# Fitting a minibinder to the strands and loops of a DUF6916 protein

The surface this binder covers is a spread of beta strands and adjoining loops on a DUF6916 domain-containing protein from Aliidongia. It mixes nonpolar side chains with charged and polar ones and takes in the end of the target chain.

Target sequence: MDQPPMDQQITADDFSPLVGRAFAPVGREERLTLVSVERGRVPPRATLRQPFVLFFQGSQDRLLPEGIYRFEVDGGRSFEFHVMPILTPPGAPQDYQAVFN

Starting minibinder, 93 residues: MLTREEIEKRLKEILEKFPDDDDTFIIRKLINALIVYAKFPEKYPITPSTVEFVIEEATIQKENYFDDGDPEAKAIEEFIALLREMLKDLEKQ

Predicted structure:
Amino acid sequence: MDQPPMDQQITADDFSPLVGRAFAPVGREERLTLVSVERGRVPPRATLRQPFVLFFQGSQDRLLPEGIYRFEVDGGRSFEFHVMPILTPPGAPQDYQAVFN
Amino acid sequence: MLTREEIEKRLKEILEKFPDDDDTFIIRKLINALIVYAKFPEKYPITPSTVEFVIEEATIQKENYFDDGDPEAKAIEEFIALLREMLKDLEKQ
Repeated sequence: MDQPPMDQQITADDFSPLVGRAFAPVGREERLTLVSVERGRVPPRATLRQPFVLFFQGSQDRLLPEGIYRFEVDGGRSFEFHVMPILTPPGAPQDYQAVFN
Repeated sequence: MLTREEIEKRLKEILEKFPDDDDTFIIRKLINALIVYAKFPEKYPITPSTVEFVIEEATIQKENYFDDGDPEAKAIEEFIALLREMLKDLEKQ
């Protein structure tokens, strides 16, 4: 049975309360901390969902490769979404972005 | 075959066509990520799935924010065309 993509029913408000929480991709040891939720402008031609971007930080020791993962949040809901590592200075935590159009 | 230097250069040229505002927010983040991937390929490899994801998101951005005649819509078309060249090269490997 096919299910709709998880990100079609998800809004920025689902993530705002989770800033500071650890997101754990299932089957992997990496942990990402949600740092911020950045909302875009609602476009005149878009669906009703406001676009947004999640910013995460994780360890520089082990990079989570770009891809789609199921994330479990400690004590909370799980989510499935795409994440990309992005530019990080050496020695700083590794930054990631997840784009929700 | 596109070199990483050519990819980086063309991505930077495309990025400059977007004003720094809330309507271009997501497209600019996507382009910036790929500039970094082109510049640091050992840490951030560009894969077919990477390119396919960005094409899909860029298409949504074009449709949601811009009219066909807008300079930003044309810039997104240039971006997608570059991404398709990259995907073709990657699938030959």

The binder's helix 2 lies against target V53, F55, M84 and V99, while its helix 3 runs past target E66, H82 and N101 to the loop around P43. Structures and outcomes here are computed rather than measured, with each swap's effect inferred from a predicted interface. Each design is made from, and compared with, the parent sequence, meaning the best one so far.

## 1. F25→R/K29→W/K43→Q

With F25→R/K29→W/K43→Q, the binder is predicted to hold the target far more loosely. On helix 2, R25 takes over K29's salt bridge to target E38 but gives up phenylalanine's packing on target G40 and V53. W29 still rests on target V53 and F55, while loop residue Q43 loses the hydrogen bonds to target Q60 and Q94. A relocated salt bridge apparently cannot cover these losses, and the start remains the parent sequence.

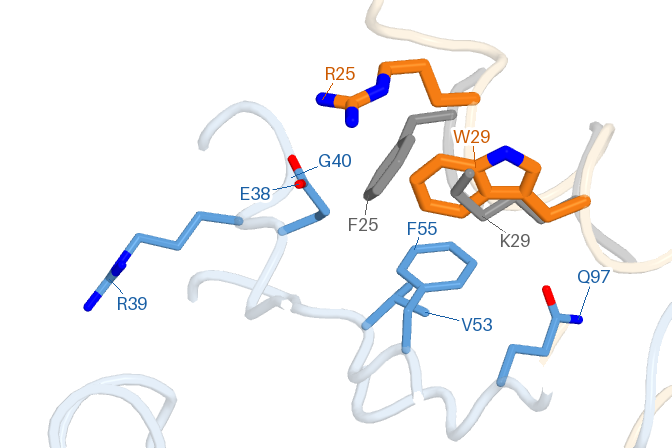
K29→W and F25→R near target E38, V53 and F55, with old side chains gray, new ones orange and target residues blue. These views use one predicted model apiece and draw its polar contacts as dashes; some don't hold up in repeat predictions, and the text doesn't count them.

## 2. K29→Q/Y37→R/F53→S

According to the structural model, K29→Q/Y37→R/F53→S greatly decreases binding. The swaps remove helix 2's charge opposite target E38, its ring on target M84 and P85, and helix 3's ring on target H82. The binder can no longer be placed reliably, so its new contacts are unknown.

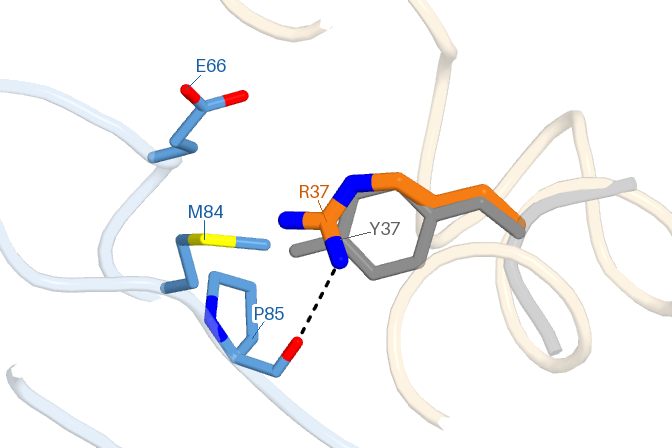
Y37→R beside target E66, M84 and P85.

## 3. Q61→R

For Q61→R, predicted binding holds about steady. Glutamine and arginine both carry hydrogen-bond donors, and either reaches target N101 from helix 3, which may explain the tie. Binder N64 loses its packing on target P43, and the swap is not kept.

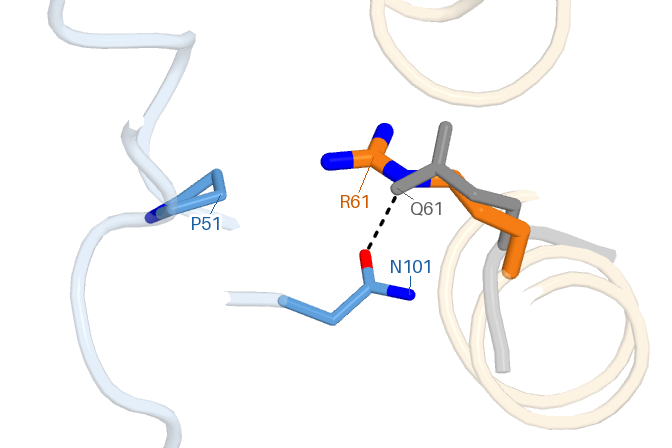
Q61→R beside target P51 and N101.

## 4. I26→N/Y37→M/Y44→V

I'd call I26→N/Y37→M/Y44→V a heavy loser for predicted binding. In the parent sequence, helix 2's I26 nestles among target P51, V99 and N101, while Y37 and loop residue Y44 hydrogen-bond to the target backbone at P85 and I86. No dependable arrangement emerges, plausibly because a nonpolar contact turns polar and both tyrosine hydroxyls vanish.

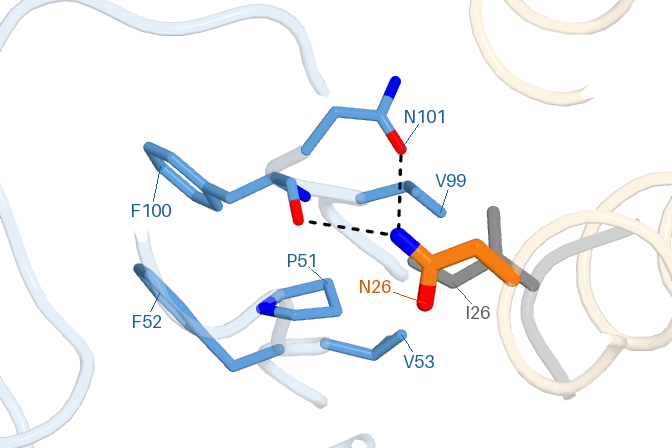
I26→N among target P51, V53, V99 and N101.

## 5. A33→L

On this binder, A33→L is predicted to loosen binding greatly. Helix 2's alanine sits directly against target M84. Leucine keeps that contact and adds target Q97, and binder F53 now meets target M84 too. The added contacts do not explain the drop, but one possibility is that leucine crowds a close fit.

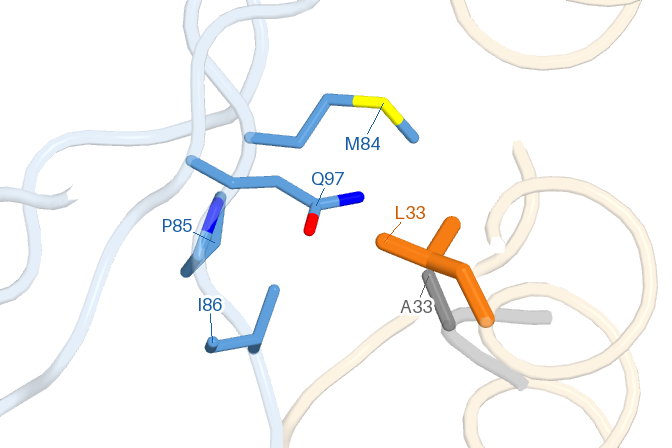
A33→L beside target M84, P85 and Q97.

## 6. Y44→Q/E57→Y/D67→W

The model has Y44→Q/E57→Y/D67→W sharply decreasing binding. Beforehand, loop residue Y44 engages target P85 and I86, helix 3's E57 hydrogen-bonds to target N101, and loop residue D67 pairs with target R45. Tryptophan cannot replace that salt bridge, but the new complex is too uncertain to show what each swap does.

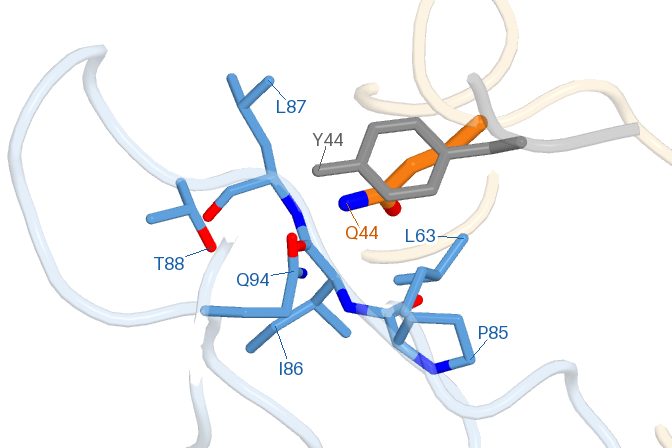
Y44→Q near target P85, I86 and L87.

## 7. L30→I

With L30→I, predicted binding deteriorates versus the parent sequence. Leucine on helix 2 only grazes target V99, and isoleucine grazes target Q97 as well. Next door, however, binder K29 loses its salt bridge to target E38 and its packing on target V53. Isoleucine branches closer to the backbone, which may shift how the helix sits.

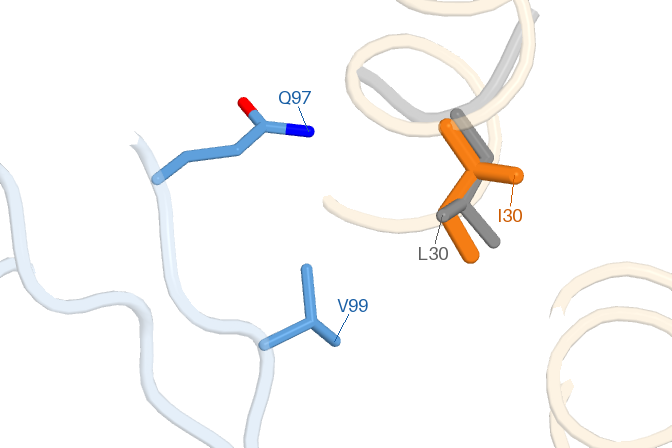
L30→I near target Q97 and V99.

## 8. Y37→W/T50→H/D67→Q

Y37→W/T50→H/D67→Q comes out a big loser for modelled binding. On helix 2, W37 keeps none of tyrosine's hold on target M84 and P85, and loop residue Q67 lets go of target R45. On helix 3, H50 leans on target E66 and M84 but lacks threonine's hydrogen bond to E66. Binder T47 gains such a bond, apparently too little compensation.

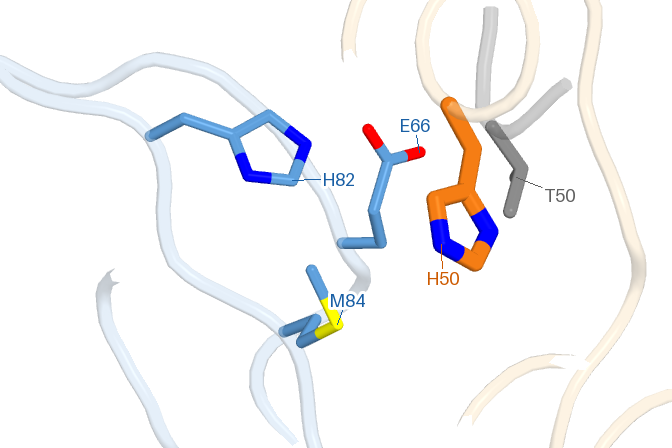
T50→H beside target E66, H82 and M84.

## 9. I26→F/F53→H/N64→M

Carrying I26→F/F53→H/N64→M, the binder is expected to bind much more loosely. Helix 2 gains bulk where it meets target P51 and V99. Helix 3 gets a more polar ring opposite target H82 and a longer side chain by target P43. Crowding or poorer packing could be responsible, but the model settles on no trustworthy placement.

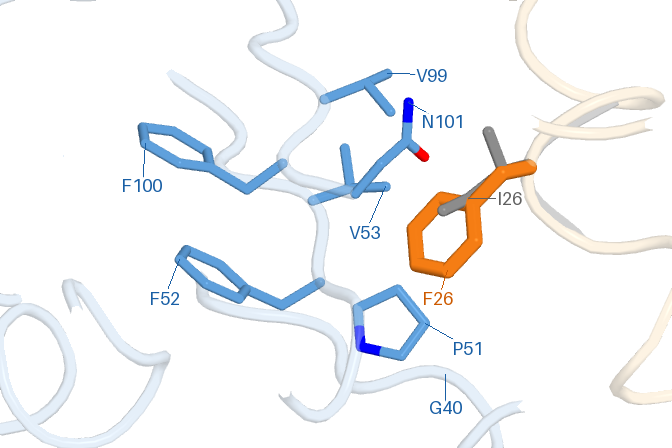
I26→F among target P51, V53, V99 and N101.

## 10. Y37→L

According to the structural model, Y37→L decreases binding. From helix 2, leucine still reaches target M84, but it loses both the packing on target P85 and the hydrogen bond to that residue's backbone. New bonds from binder T47 to target E66 do not rescue it. This lone swap suggests that the site favors tyrosine's combination of ring and hydroxyl.

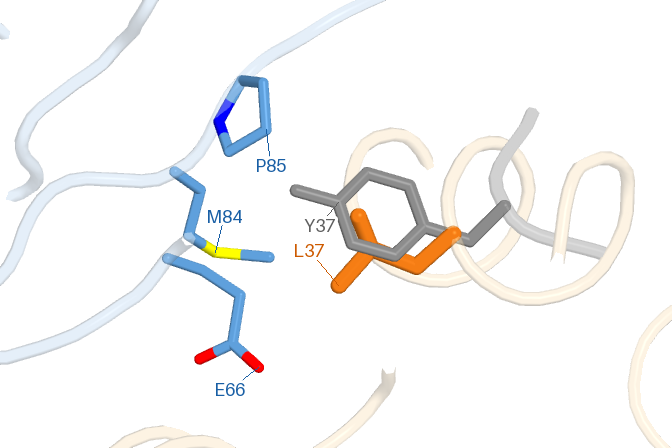
Y37→L beside target E66, M84 and P85.

## 11. N64→Q

After N64→Q, predicted binding stays roughly level. This helix 3 amide grows by one carbon, still resting on target P43 but no longer on target A46. The target loop seems to tolerate either length, and the parent sequence keeps N64.

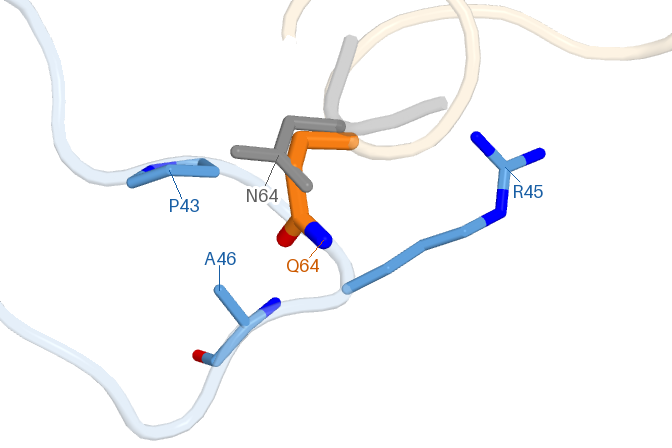
N64→Q near target P43, R45 and A46.

## 12. K29→H

I'd call K29→H a loser for predicted binding. Lysine does two jobs from helix 2: its carbon chain lies over target V53 and F55, and its charged tip pairs with target E38. Histidine retains only the F55 contact, probably because it is shorter and mostly uncharged.

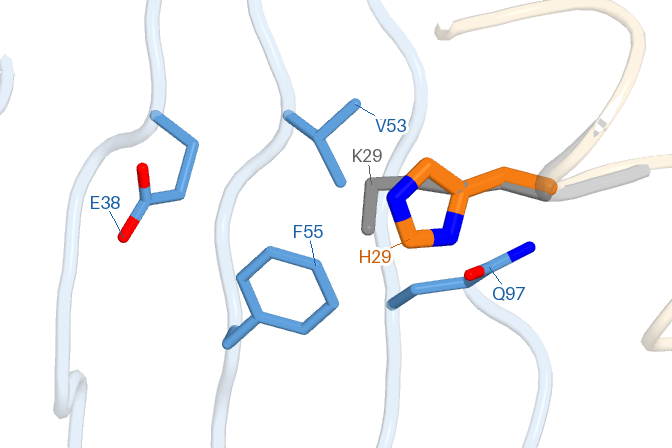
K29→H beside target E38, V53 and F55.

## 13. E57→W

On this binder, E57→W gives looser predicted binding. Tryptophan spreads from helix 3 across target V99, F100 and N101, but the side-chain and backbone hydrogen bonds to target N101 disappear. Broader packing seems a poor trade for those polar links.

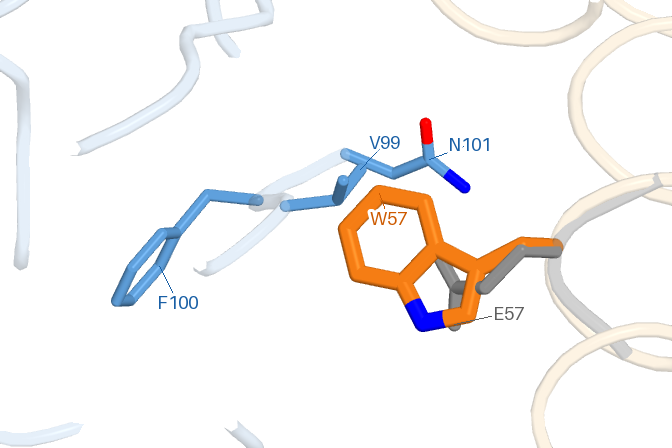
E57→W beside target V99, F100 and N101.

## 14. F53→A/E63→Y/N64→Y

In the model, F53→A/E63→Y/N64→Y decreases binding severely. Helix 3 loses its ring against target H82 and gains two bulky rings where E63 skims target R45 and N64 meets target P43 and A46. The binder's position becomes uncertain. Every design replacing F53 has fared badly, but none isolates that swap.

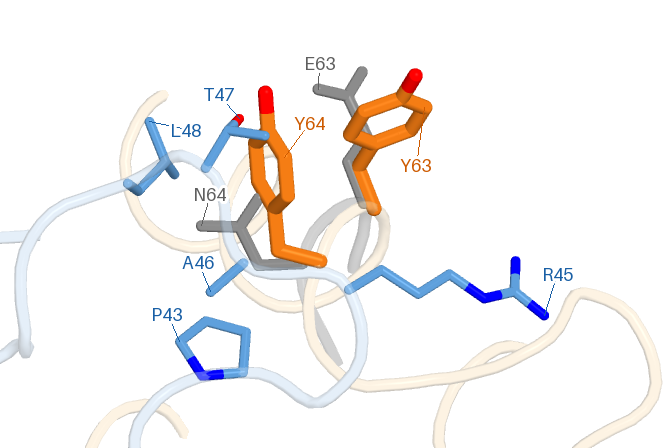
N64→Y and E63→Y near target P43, R45 and A46.

## 15. F25→I/I26→M/Q61→H

With F25→I/I26→M/Q61→H, computed binding deteriorates. On helix 2, M26 extends isoleucine's contacts to target F52 and V53, but I25 merely brushes the target's E38 to G40 stretch, where phenylalanine packs. Helix 3's H61 preserves the hydrogen bond to target N101. Lost reach at binder position 25 is a plausible, unproven cause.

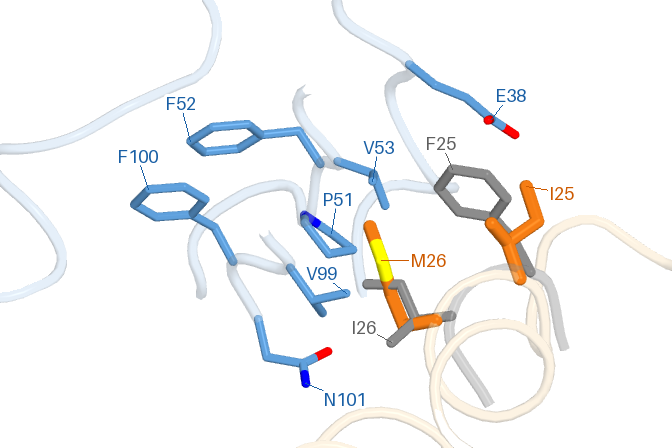
I26→M and F25→I near target E38, P51, V53 and V99.

## 16. I26→V/Y37→W/E57→L

I'd count I26→V/Y37→W/E57→L a major loser for predicted binding. On helix 2, the smaller V26 keeps target P51 but drops V99 and N101, and W37 again finds no lasting partner. Helix 3's L57 packs against target V99 and N101 and retains the backbone hydrogen bond, though its side chain can form none. Binder K29 also loses its salt bridge, so the damage may be shared.

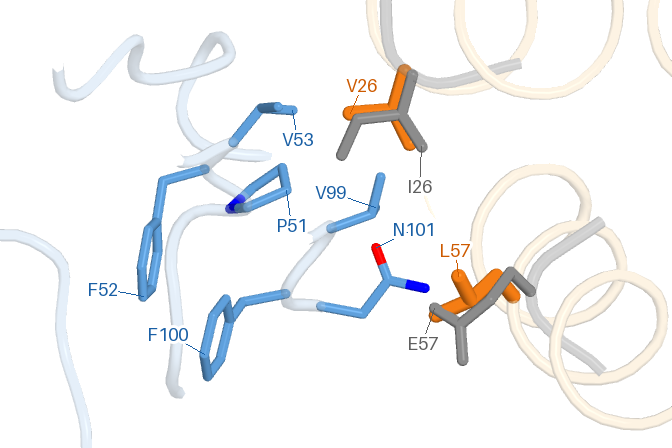
I26→V and E57→L near target P51, V99 and N101.

## 17. E57→K

With E57→K, the binder is predicted to hold the target more tightly, and this design becomes the parent sequence. On helix 3, lysine keeps the side-chain and backbone hydrogen bonds to target N101 but loses the packing there. Binder E63 gains a backbone hydrogen bond to target R45, as it also does in the poorer design 7.

The contacts alone therefore leave the gain unexplained. Target N101 ends the modelled chain, so a positive side chain may suit its terminal carboxylate better than a negative one. E57→W suggests that simply removing the acid is not enough.

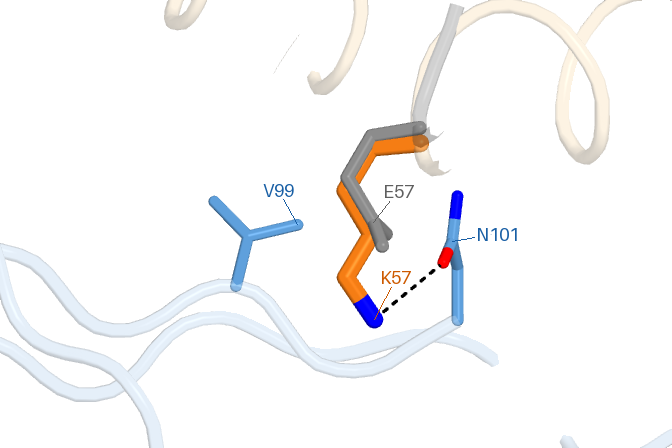
E57→K beside target V99 and N101.

## 18. I60→H

According to the structural model, I60→H decreases binding relative to the new parent sequence. Like isoleucine, histidine rests on target N101 from helix 3, and it adds a hydrogen bond to that residue's backbone. Binder Y65, meanwhile, loses its packing on target P44. The new bond may not repay the cost of stripping water from a polar ring, and I60 stays.

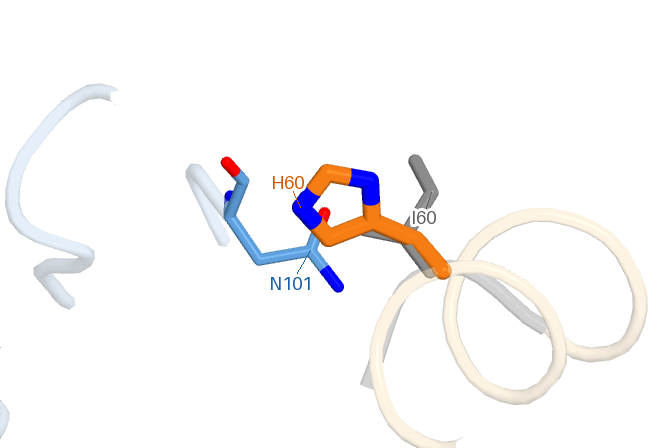
I60→H beside target N101.

## 19. F25→M/Y65→M/R84→K

With F25→M/Y65→M/R84→K, predicted binding improves over the parent sequence, and all three swaps are kept. On helix 2, M25 holds target E38 and V53 while releasing R39 and G40. On helix 3, M65 stays against target R41 and P43 but gives up target P44, P51 and the hydrogen bond to R41's backbone. Binder position 84, on helix 4, has no persistent target contact before or after.

These thinner contacts do not account for the improvement. Flexible methionines may settle more comfortably than rigid rings, but no single swap can take the credit.

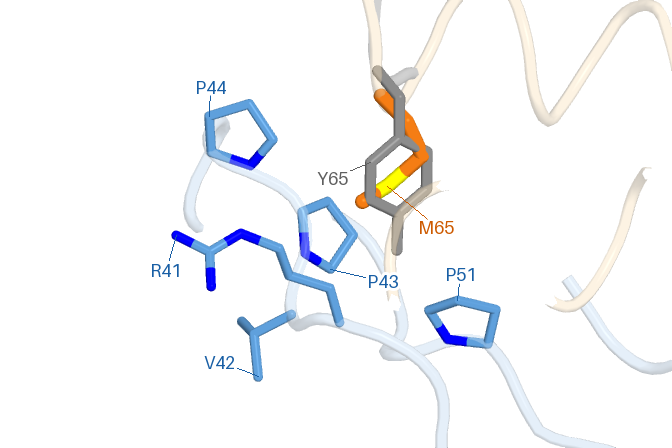
Y65→M near target R41, P43, P44 and P51.

## What this target wants from a binder

Design 19 is the best overall. It carries F25→M/E57→K/Y65→M/R84→K and is predicted to bind far better than the start, with a confidently modelled interface.

Final sequence: MLTREEIEKRLKEILEKFPDDDDTMIIRKLINALIVYAKFPEKYPITPSTVEFVIEKATIQKENMFDDGDPEAKAIEEFIALLKEMLKDLEKQ

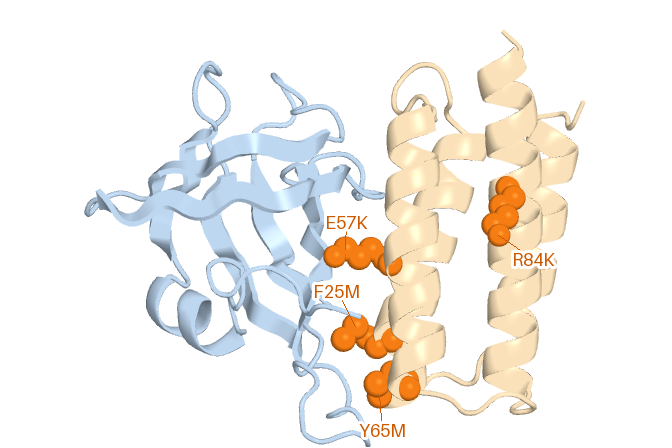
The whole final complex, with the target pale blue, the binder pale orange and the side chains that differ from the start as orange spheres.

The predictions favor a helix 2 that fits closely against the target's strands. Single swaps support a long, positive K29 that crosses target V53 and F55 to reach E38, a small A33 against target M84, and a Y37 that both packs and hydrogen-bonds at target P85. They also favor leucine over isoleucine at binder position 30. Combined swaps suggest, less firmly, keeping a nonpolar side chain at 25 long enough to reach target V53, I26 against target P51 and V99, and loop residue Y44 on target P85.

On helix 3, the predictions favor lysine at 57, nonpolar I60 and a hydrogen-bonding side chain at 61, all around target N101. The best design also keeps T50 bonded to target E66 and F53 against target H82. Facing the target loop, either amide serves at binder position 64, and methionine is accommodated at 65.

The changes to avoid, by these predictions, are extra bulk at binder position 33, tryptophan at 57, histidine at 60, and swaps that sacrifice K29's salt bridge or Y37's bond to the target backbone. Added contacts are no guarantee of better predicted binding on this surface, where the size, reach and charge of each side chain seem to matter more.